# Swapping residues in a nanobody designed against DecR

The target was the bacterial DNA-binding transcriptional activator DecR.

Target sequence: MAKHDAASEPLDKFDRAILDLVQRDNTTPLRLMAEQVNLSTAAVQRRIKRMEERGVITGNVAIVDPTAVGRPITIIVEVMAERTSIEALEAMKAHFAVPEVQQCYYVTGEVDFVLVLTVASMQEYQALARRLFAENANVTWFKTIVALDRVKVGLDVPSMPGH

Starting nanobody (numbered sequentially, not by an antibody scheme): EVQLVESGGGVVQPGGSLRLSCAASGFTHPIHIMYWYRQAAGIERELIASIDDGGSIKYVDSVKGRFTISRDNSENTMYLQMNSLRAEDTGLYYCTALPLLRPTAFILEFRKYWGQGTLVTVSS

Predicted starting complex, target first:
């Protein structure tokens, strides 16, 4: 969620329309965006810059097919922690911040973390799971769920609350 | 019922020796790796040594050359011979075990069990 303060203007319909376009293809030419949202190119450019400065747009990155780079296996891991103090949880968050972990969530419910990993082989996963989870003194339980298919994977966020 | 029972702790002077034991029972699969952890007051448990069912051993640097881990696979018992003990070795010593998943199996689900630990105090 974008961070706002009392000095910040809320997102308007033009900002949201621009966000939909750039989330689909951030290489869309400014002229084309301007035509689609009914603004000048200068207005579109100014709004994009402002959203980047405010942290509404947090990054611009390529999306890579894991299979094409030799990491065809996606694994979801559920983890229970023994100790849930702020310090213990921050240590676990830092421990899980490794390249093979694509996503890591501290969650509600019966488990404490849900991770999404991409790995080259199940042998690689077994070694990684041993280091991250089995040998982690604060992990009491974990469960491996191997994805059979990446049905829908993305980070895009619907930005339009309605017309 | 999975049980891990540590024993052999005590009070010893710096430079002294102790031998810890860990008896494991109730596992439904053969035990692949057995581990020793220690926990000093106010600090997280740390892994200090491990031994697998084929005799492959690992130590953290702080105990290499001073501690020797060994294992009796027929009794599911592991030992830790601790020599040249130092004040910083003081703490609760715990064991745990990882059951063998077959070479084609993966760690699909794992639950860690801890015993009460055995206290080692190194003081002059």

Nothing was measured in a lab: every structure and every effect here came from computer prediction.

## 1. P103E

P103E, in CDR3, outperformed the starting design in silico and became the reference, the design on which further swaps were made. Neither proline nor glutamate kept a stable contact with DecR here. Elsewhere, binder D52 gained a salt bridge to target R130, while binder F110 lost its packing against target A134. Removing proline's backbone constraint may have let the loop settle differently, but no direct contact explained the gain.

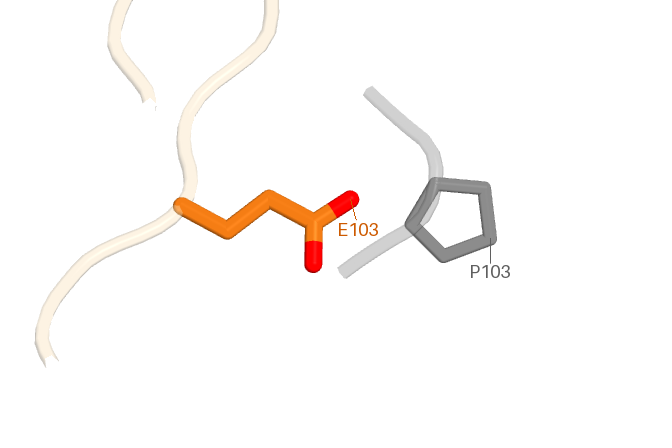
P103E, with the old binder overlaid on the new pose, the old side chain gray, the new one orange, and no target residue (otherwise blue) near enough to draw. Dashes in these pictures mark polar contacts in a single prediction; the text counts only contacts that most of the models share.

## 2. F106N+I107S+R111Q

The CDR3 mutant F106N+I107S+R111Q was predicted to be harmful and was dropped. Binder N106 kept the backbone hydrogen bond to target V146 and still touched target L148, but lost the phenylalanine's packing on V146. Binder residue 107 moved from target K143 to I145. Binder Q111 stayed against target W141 and added a hydrogen bond to the target T140 backbone. Poorer cover of a hydrophobic patch was a plausible cost, though no swap was isolated.

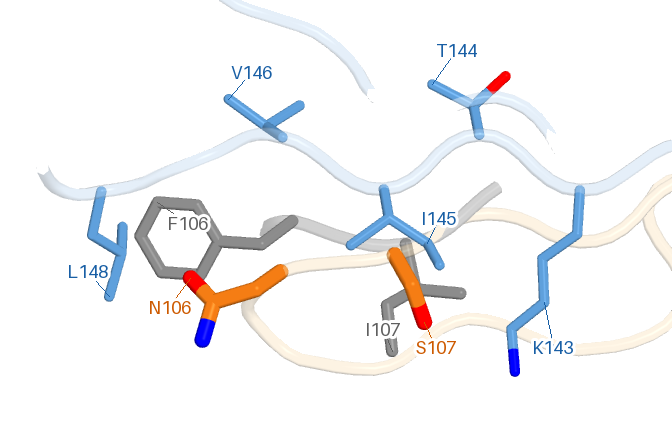
F106N and I107S with target K143, T144, I145, V146 and L148.

## 3. L108S+R111Q

L108S+R111Q, both in CDR3, underperformed badly in silico, so the reference stayed. Binder L108 had shared a backbone hydrogen bond with target T144, and binder R111 had rested on target W141, in the same strand. The mutant could not be placed reliably on DecR, leaving no new contacts to show which swap was responsible.

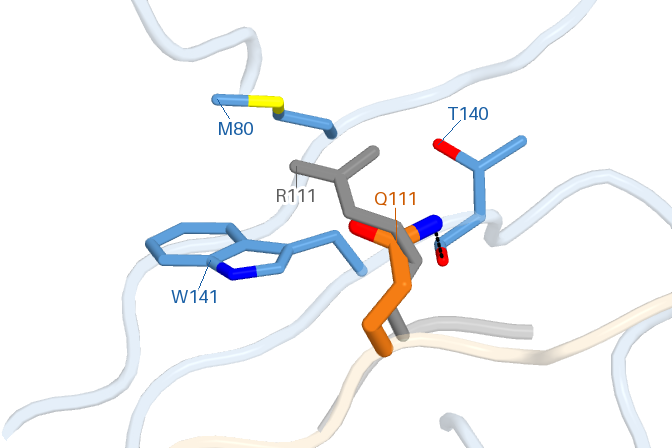
R111Q with target M80, T140 and W141.

## 4. I107L

On its own, I107L was predicted to be very harmful, and it was not kept. In CDR3, isoleucine had lain against target K143, whereas the leucine mutant had no dependable binding geometry. The two side chains are isomers that branch at different carbons, so this version of the loop may have been sensitive to small changes in shape.

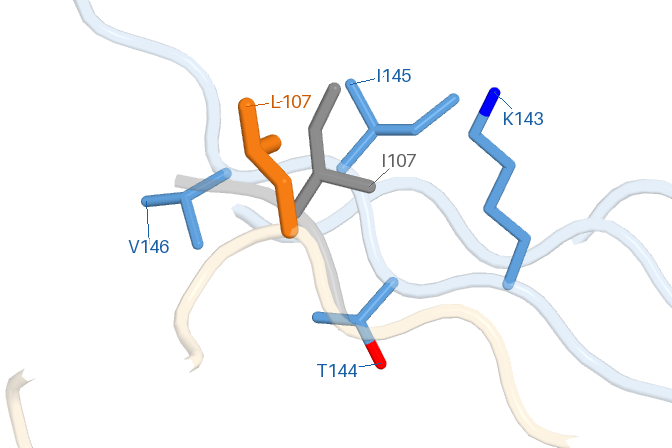
I107L beside target K143, T144, I145 and V146.

## 5. I107L+L108S

Pairing I107L+L108S gave a mutant that heavily underperformed the reference in silico and was discarded. The original CDR3 neighbours had supplied packing on target K143 and a backbone bond to target T144. With both replaced, the nanobody's position was uncertain; serine had not rescued the leucine swap.

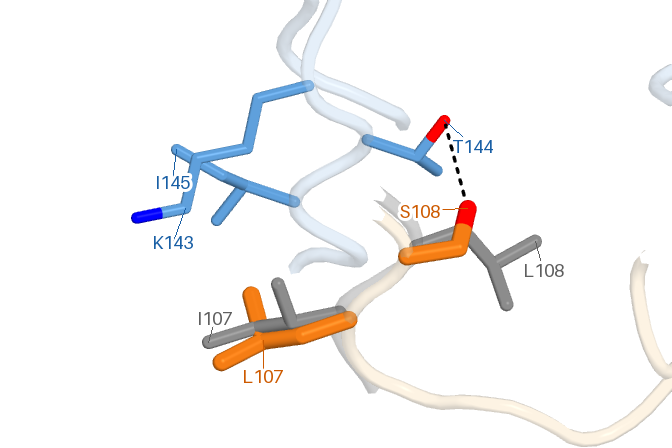
I107L and L108S with target K143, T144 and I145.

## 6. I57T+L108S

The prediction for I57T+L108S was strongly harmful, and the reference stood. Binder I57, in CDR2, had made no lasting contact, while binder L108 had paired with the target T144 backbone. No trustworthy complex emerged. Its place at the interface made L108S the likelier cause, but I57T was not tested separately.

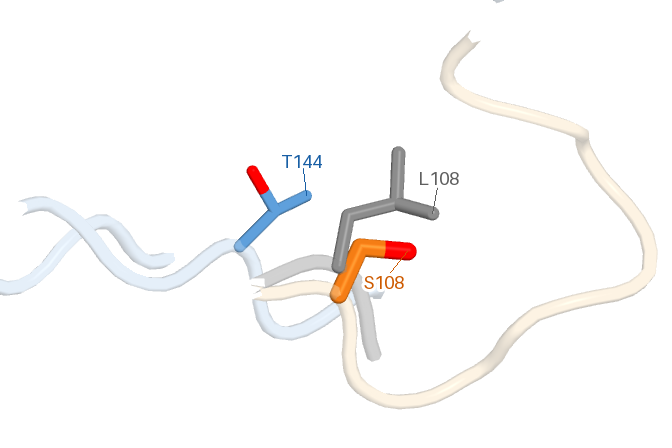
L108S next to target T144.

## 7. Y35R+F106T+L108E

Y35R+F106T+L108E underperformed by a wide margin in silico and was set aside. Binder Y35, in CDR1, had leaned on A134 and E135 of a target helix. In CDR3, F106 had covered target V146 and L148, and L108 had bonded to the target T144 backbone. The mutant had no convincing docked arrangement. Losing aromatic surface and adding charges that are costly to bury could both have contributed.

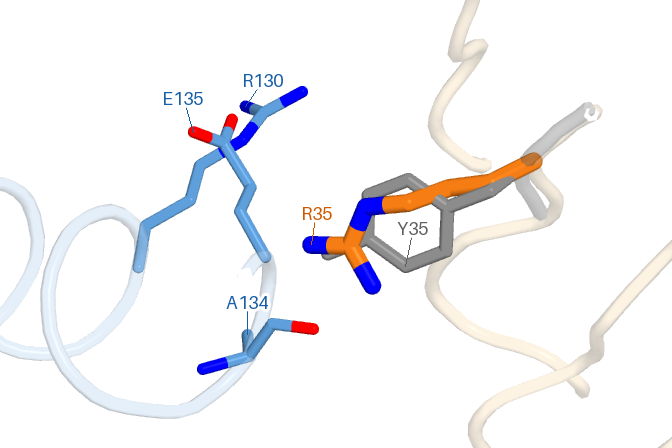
Y35R with target R130, A134 and E135.

## 8. K58S+L108S

K58S+L108S was predicted to be severely harmful and went no further. Binder K58, in CDR2, had sat against target R130, so serine removed a positive charge from beside another. Any relief was hidden, because the nanobody could no longer be placed with confidence. Every mutant so far that changed binder L108, the backbone partner of target T144, had ended this way.

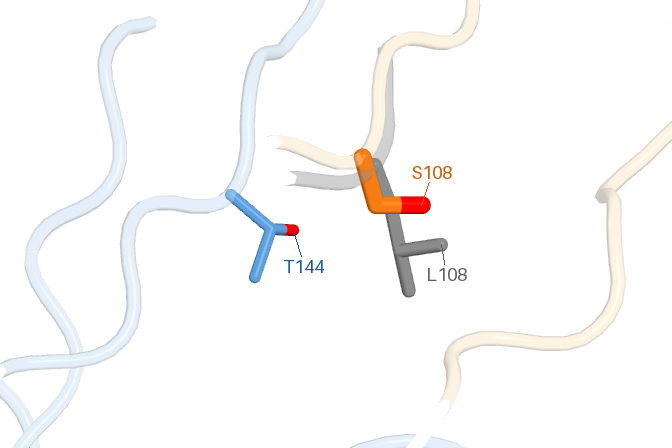
L108S and target T144.

## 9. P99V+I107L+L108S

The CDR3 combination P99V+I107L+L108S greatly outperformed the reference in silico, and all three swaps were carried forward. Binder L107 lay against target K143, as isoleucine had. Binder S108 kept the backbone bond to target T144 and added a side-chain hydrogen bond to it, which leucine cannot make. The salt bridge from binder D52 to target R130 disappeared.

Neither proline nor valine at binder position 99 touched DecR consistently. Yet P99V was the only difference from mutant 5, so it accounted for the rescue of that pair. Perhaps releasing the proline's constraint let CDR3 fit L107 and S108 along the target strand. Whether P99V would have helped alone was not tested.

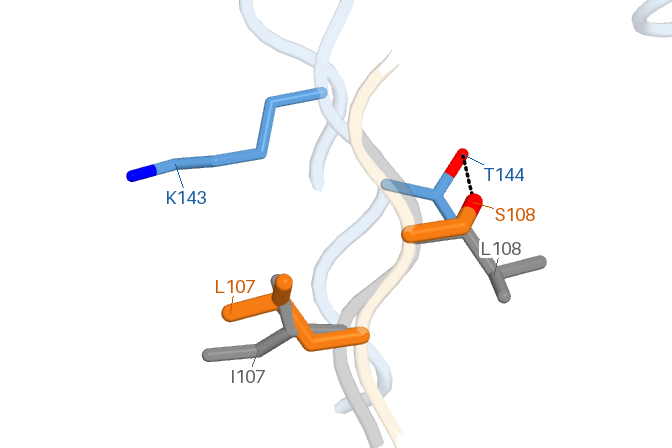
L108S and I107L with target K143 and T144.

## 10. L107S+R111Q

L107S+R111Q was predicted to be harmless but no improvement, so the reference was unchanged. In CDR3, S107 traded packing on target K143 for a hydrogen bond to the target T144 backbone. Binder Q111 stayed on target W141 and bonded to the target T140 backbone.

Binder E44 and D52 gained salt bridges to target R83 and R130 respectively, and binder Y35 bonded to the target A134 backbone. Meanwhile, binder S50 lost its hydrogen bond to R130, binder K58 its packing there, and binder S108 its side-chain bond to T144. These changes appeared to cancel.

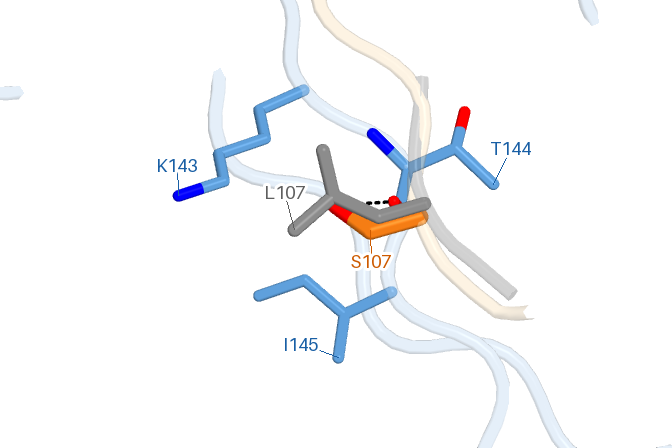
L107S with target K143, T144 and I145.

## 11. K112N

K112N, late in CDR3, performed on a par with the reference in silico and was not adopted. Lysine had hydrogen-bonded to the backbone of target A134 and N136; asparagine reached A134 and V139 instead. Both kept the backbone pairing and packing with target T140, suggesting that the positive charge was dispensable.

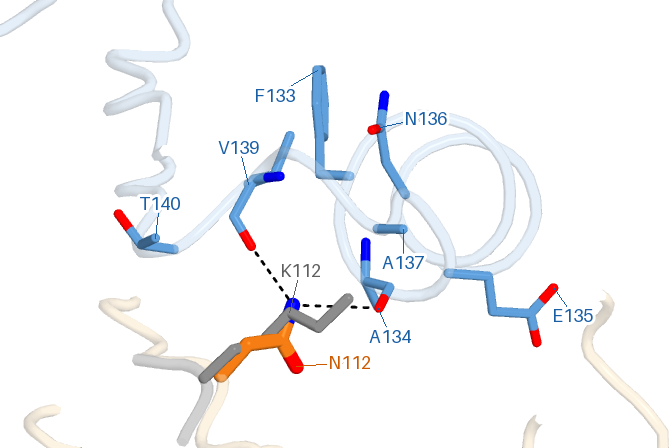
K112N with target residues including A134, N136, V139 and T140.

## 12. K112Y

At the same position, K112Y was predicted to be highly harmful and was rejected. Tyrosine retained the contacts with target T140 and the bond to target A134, lost the bond to target N136, and packed against target A134 and V139.

Binder framework residue Y37 lost its hydrogen bond to the target E135 backbone, and binder K58 exchanged packing on target R130 for a salt bridge with E135. Binder Y35 and D52 gained polar contacts with target A134 and R130 respectively. The bulky ring may have shifted the fit against the helix, though the contacts did not explain so large a drop.

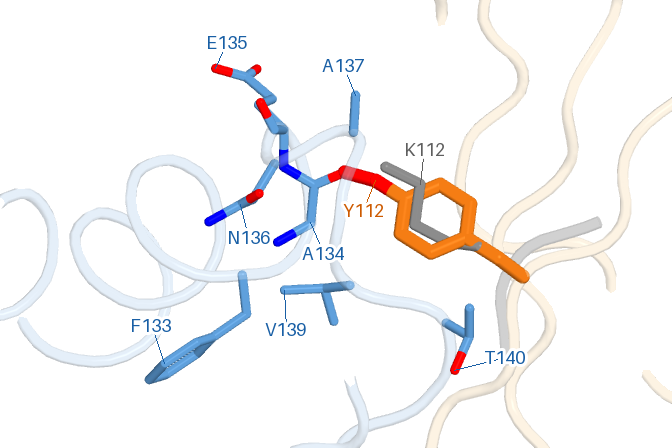
K112Y with target residues including A134, E135, N136, V139 and T140.

## 13. Y35F+K112L

Y35F+K112L was predicted to be helpful and became the new reference. In CDR1, F35 rested on target A134 and E135 just as tyrosine had, so that packing needed no hydroxyl. In CDR3, L112 gave up lysine's side-chain hydrogen bonds, kept the contacts with target T140 and added packing on target V139. Binder L98 also reached target F142, and binder E44 gained a salt bridge to target R83. A medium-sized hydrophobic residue plausibly suited the spot beside V139, but neither swap could be credited alone.

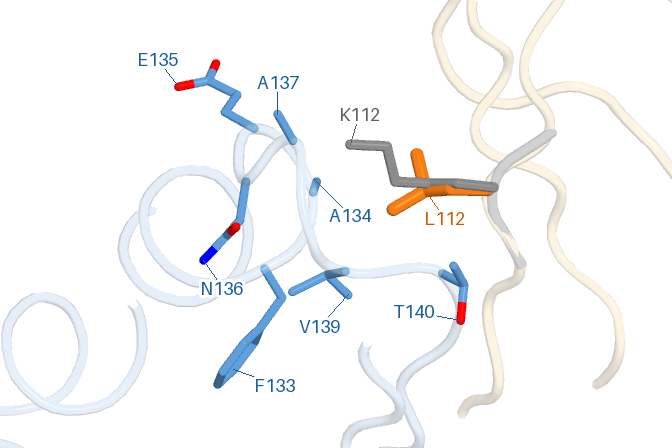
K112L with target residues including A134, N136, V139 and T140.

## 14. S108D+R111S

In silico, S108D+R111S underperformed sharply, and neither CDR3 swap was kept. Aspartate preserved the backbone bond to target T144 but lost serine's side-chain bond. Binder S111 bonded to the target T140 backbone but no longer covered target W141, as the longer arginine and glutamine both had. Those losses may have outweighed the end of a close approach between like charges on binder R102 and target K143.

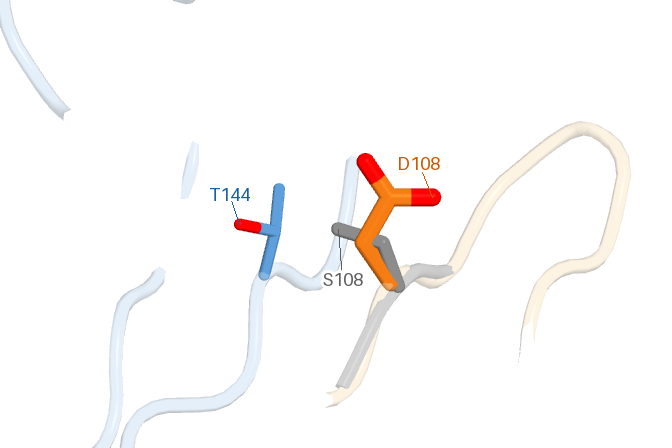
S108D beside target T144.

## 15. L98V

L98V, near the start of CDR3, was predicted to be harmful, so leucine stayed. It had touched target A134 and F142, whereas the shorter valine reached only A134. Binder L112 picked up packing on both, and binder R45 lost its salt bridge to target E82. Leucine's extra reach probably filled this hydrophobic space better.

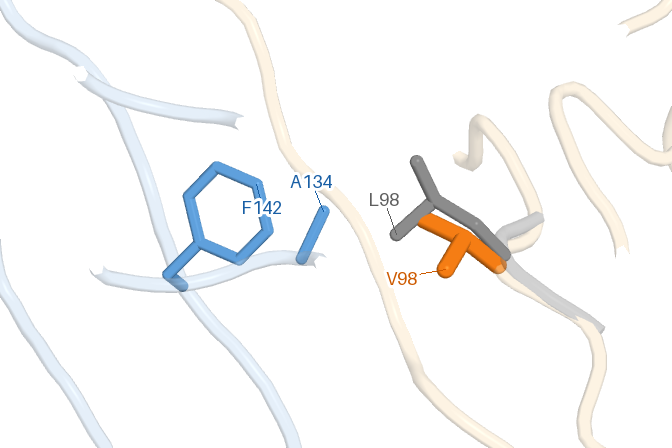
L98V with target A134 and F142.

## The final design and what DecR wanted

The best design was mutant 13, which carried Y35F+P99V+P103E+I107L+L108S+K112L. It far outperformed the start in silico, with a confidently predicted interface.

Final sequence: EVQLVESGGGVVQPGGSLRLSCAASGFTHPIHIMFWYRQAAGIERELIASIDDGGSIKYVDSVKGRFTISRDNSENTMYLQMNSLRAEDTGLYYCTALVLLRETAFLSEFRLYWGQGTLVTVSS

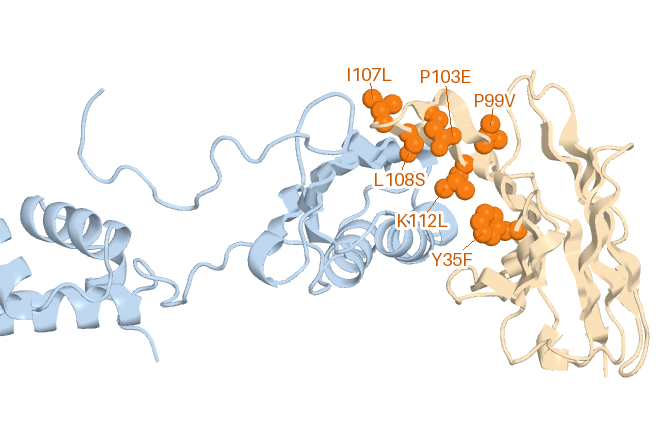
The whole final complex, with DecR pale blue, the nanobody pale orange and the side chains changed from the start as orange spheres.

The predictions favored a CDR3 running alongside the target strand, with binder positions 106, 108, 110 and 112 pairing through their backbones with target V146, T144, F142 and T140. The best side chains were aromatic at 106 and 110, serine at 108, leucine at 98 and 112, and long enough at 111 to cover target W141. Serine at 108 and leucine at 107 were favored only with valine replacing proline at 99.

Around that core, binder F35, Y37 and L47 met the target helix near E135, and binder I33 and S50 met target R130. Framework E44 and R45 supplied opposite charges to target R83 and E82.

The predictions disfavored tyrosine at binder position 112 and valine at 98. Less certainly, since these came with other swaps, they also argued against acidic residues at 108, small polar ones at 106, serine at 111 and arginine at 35.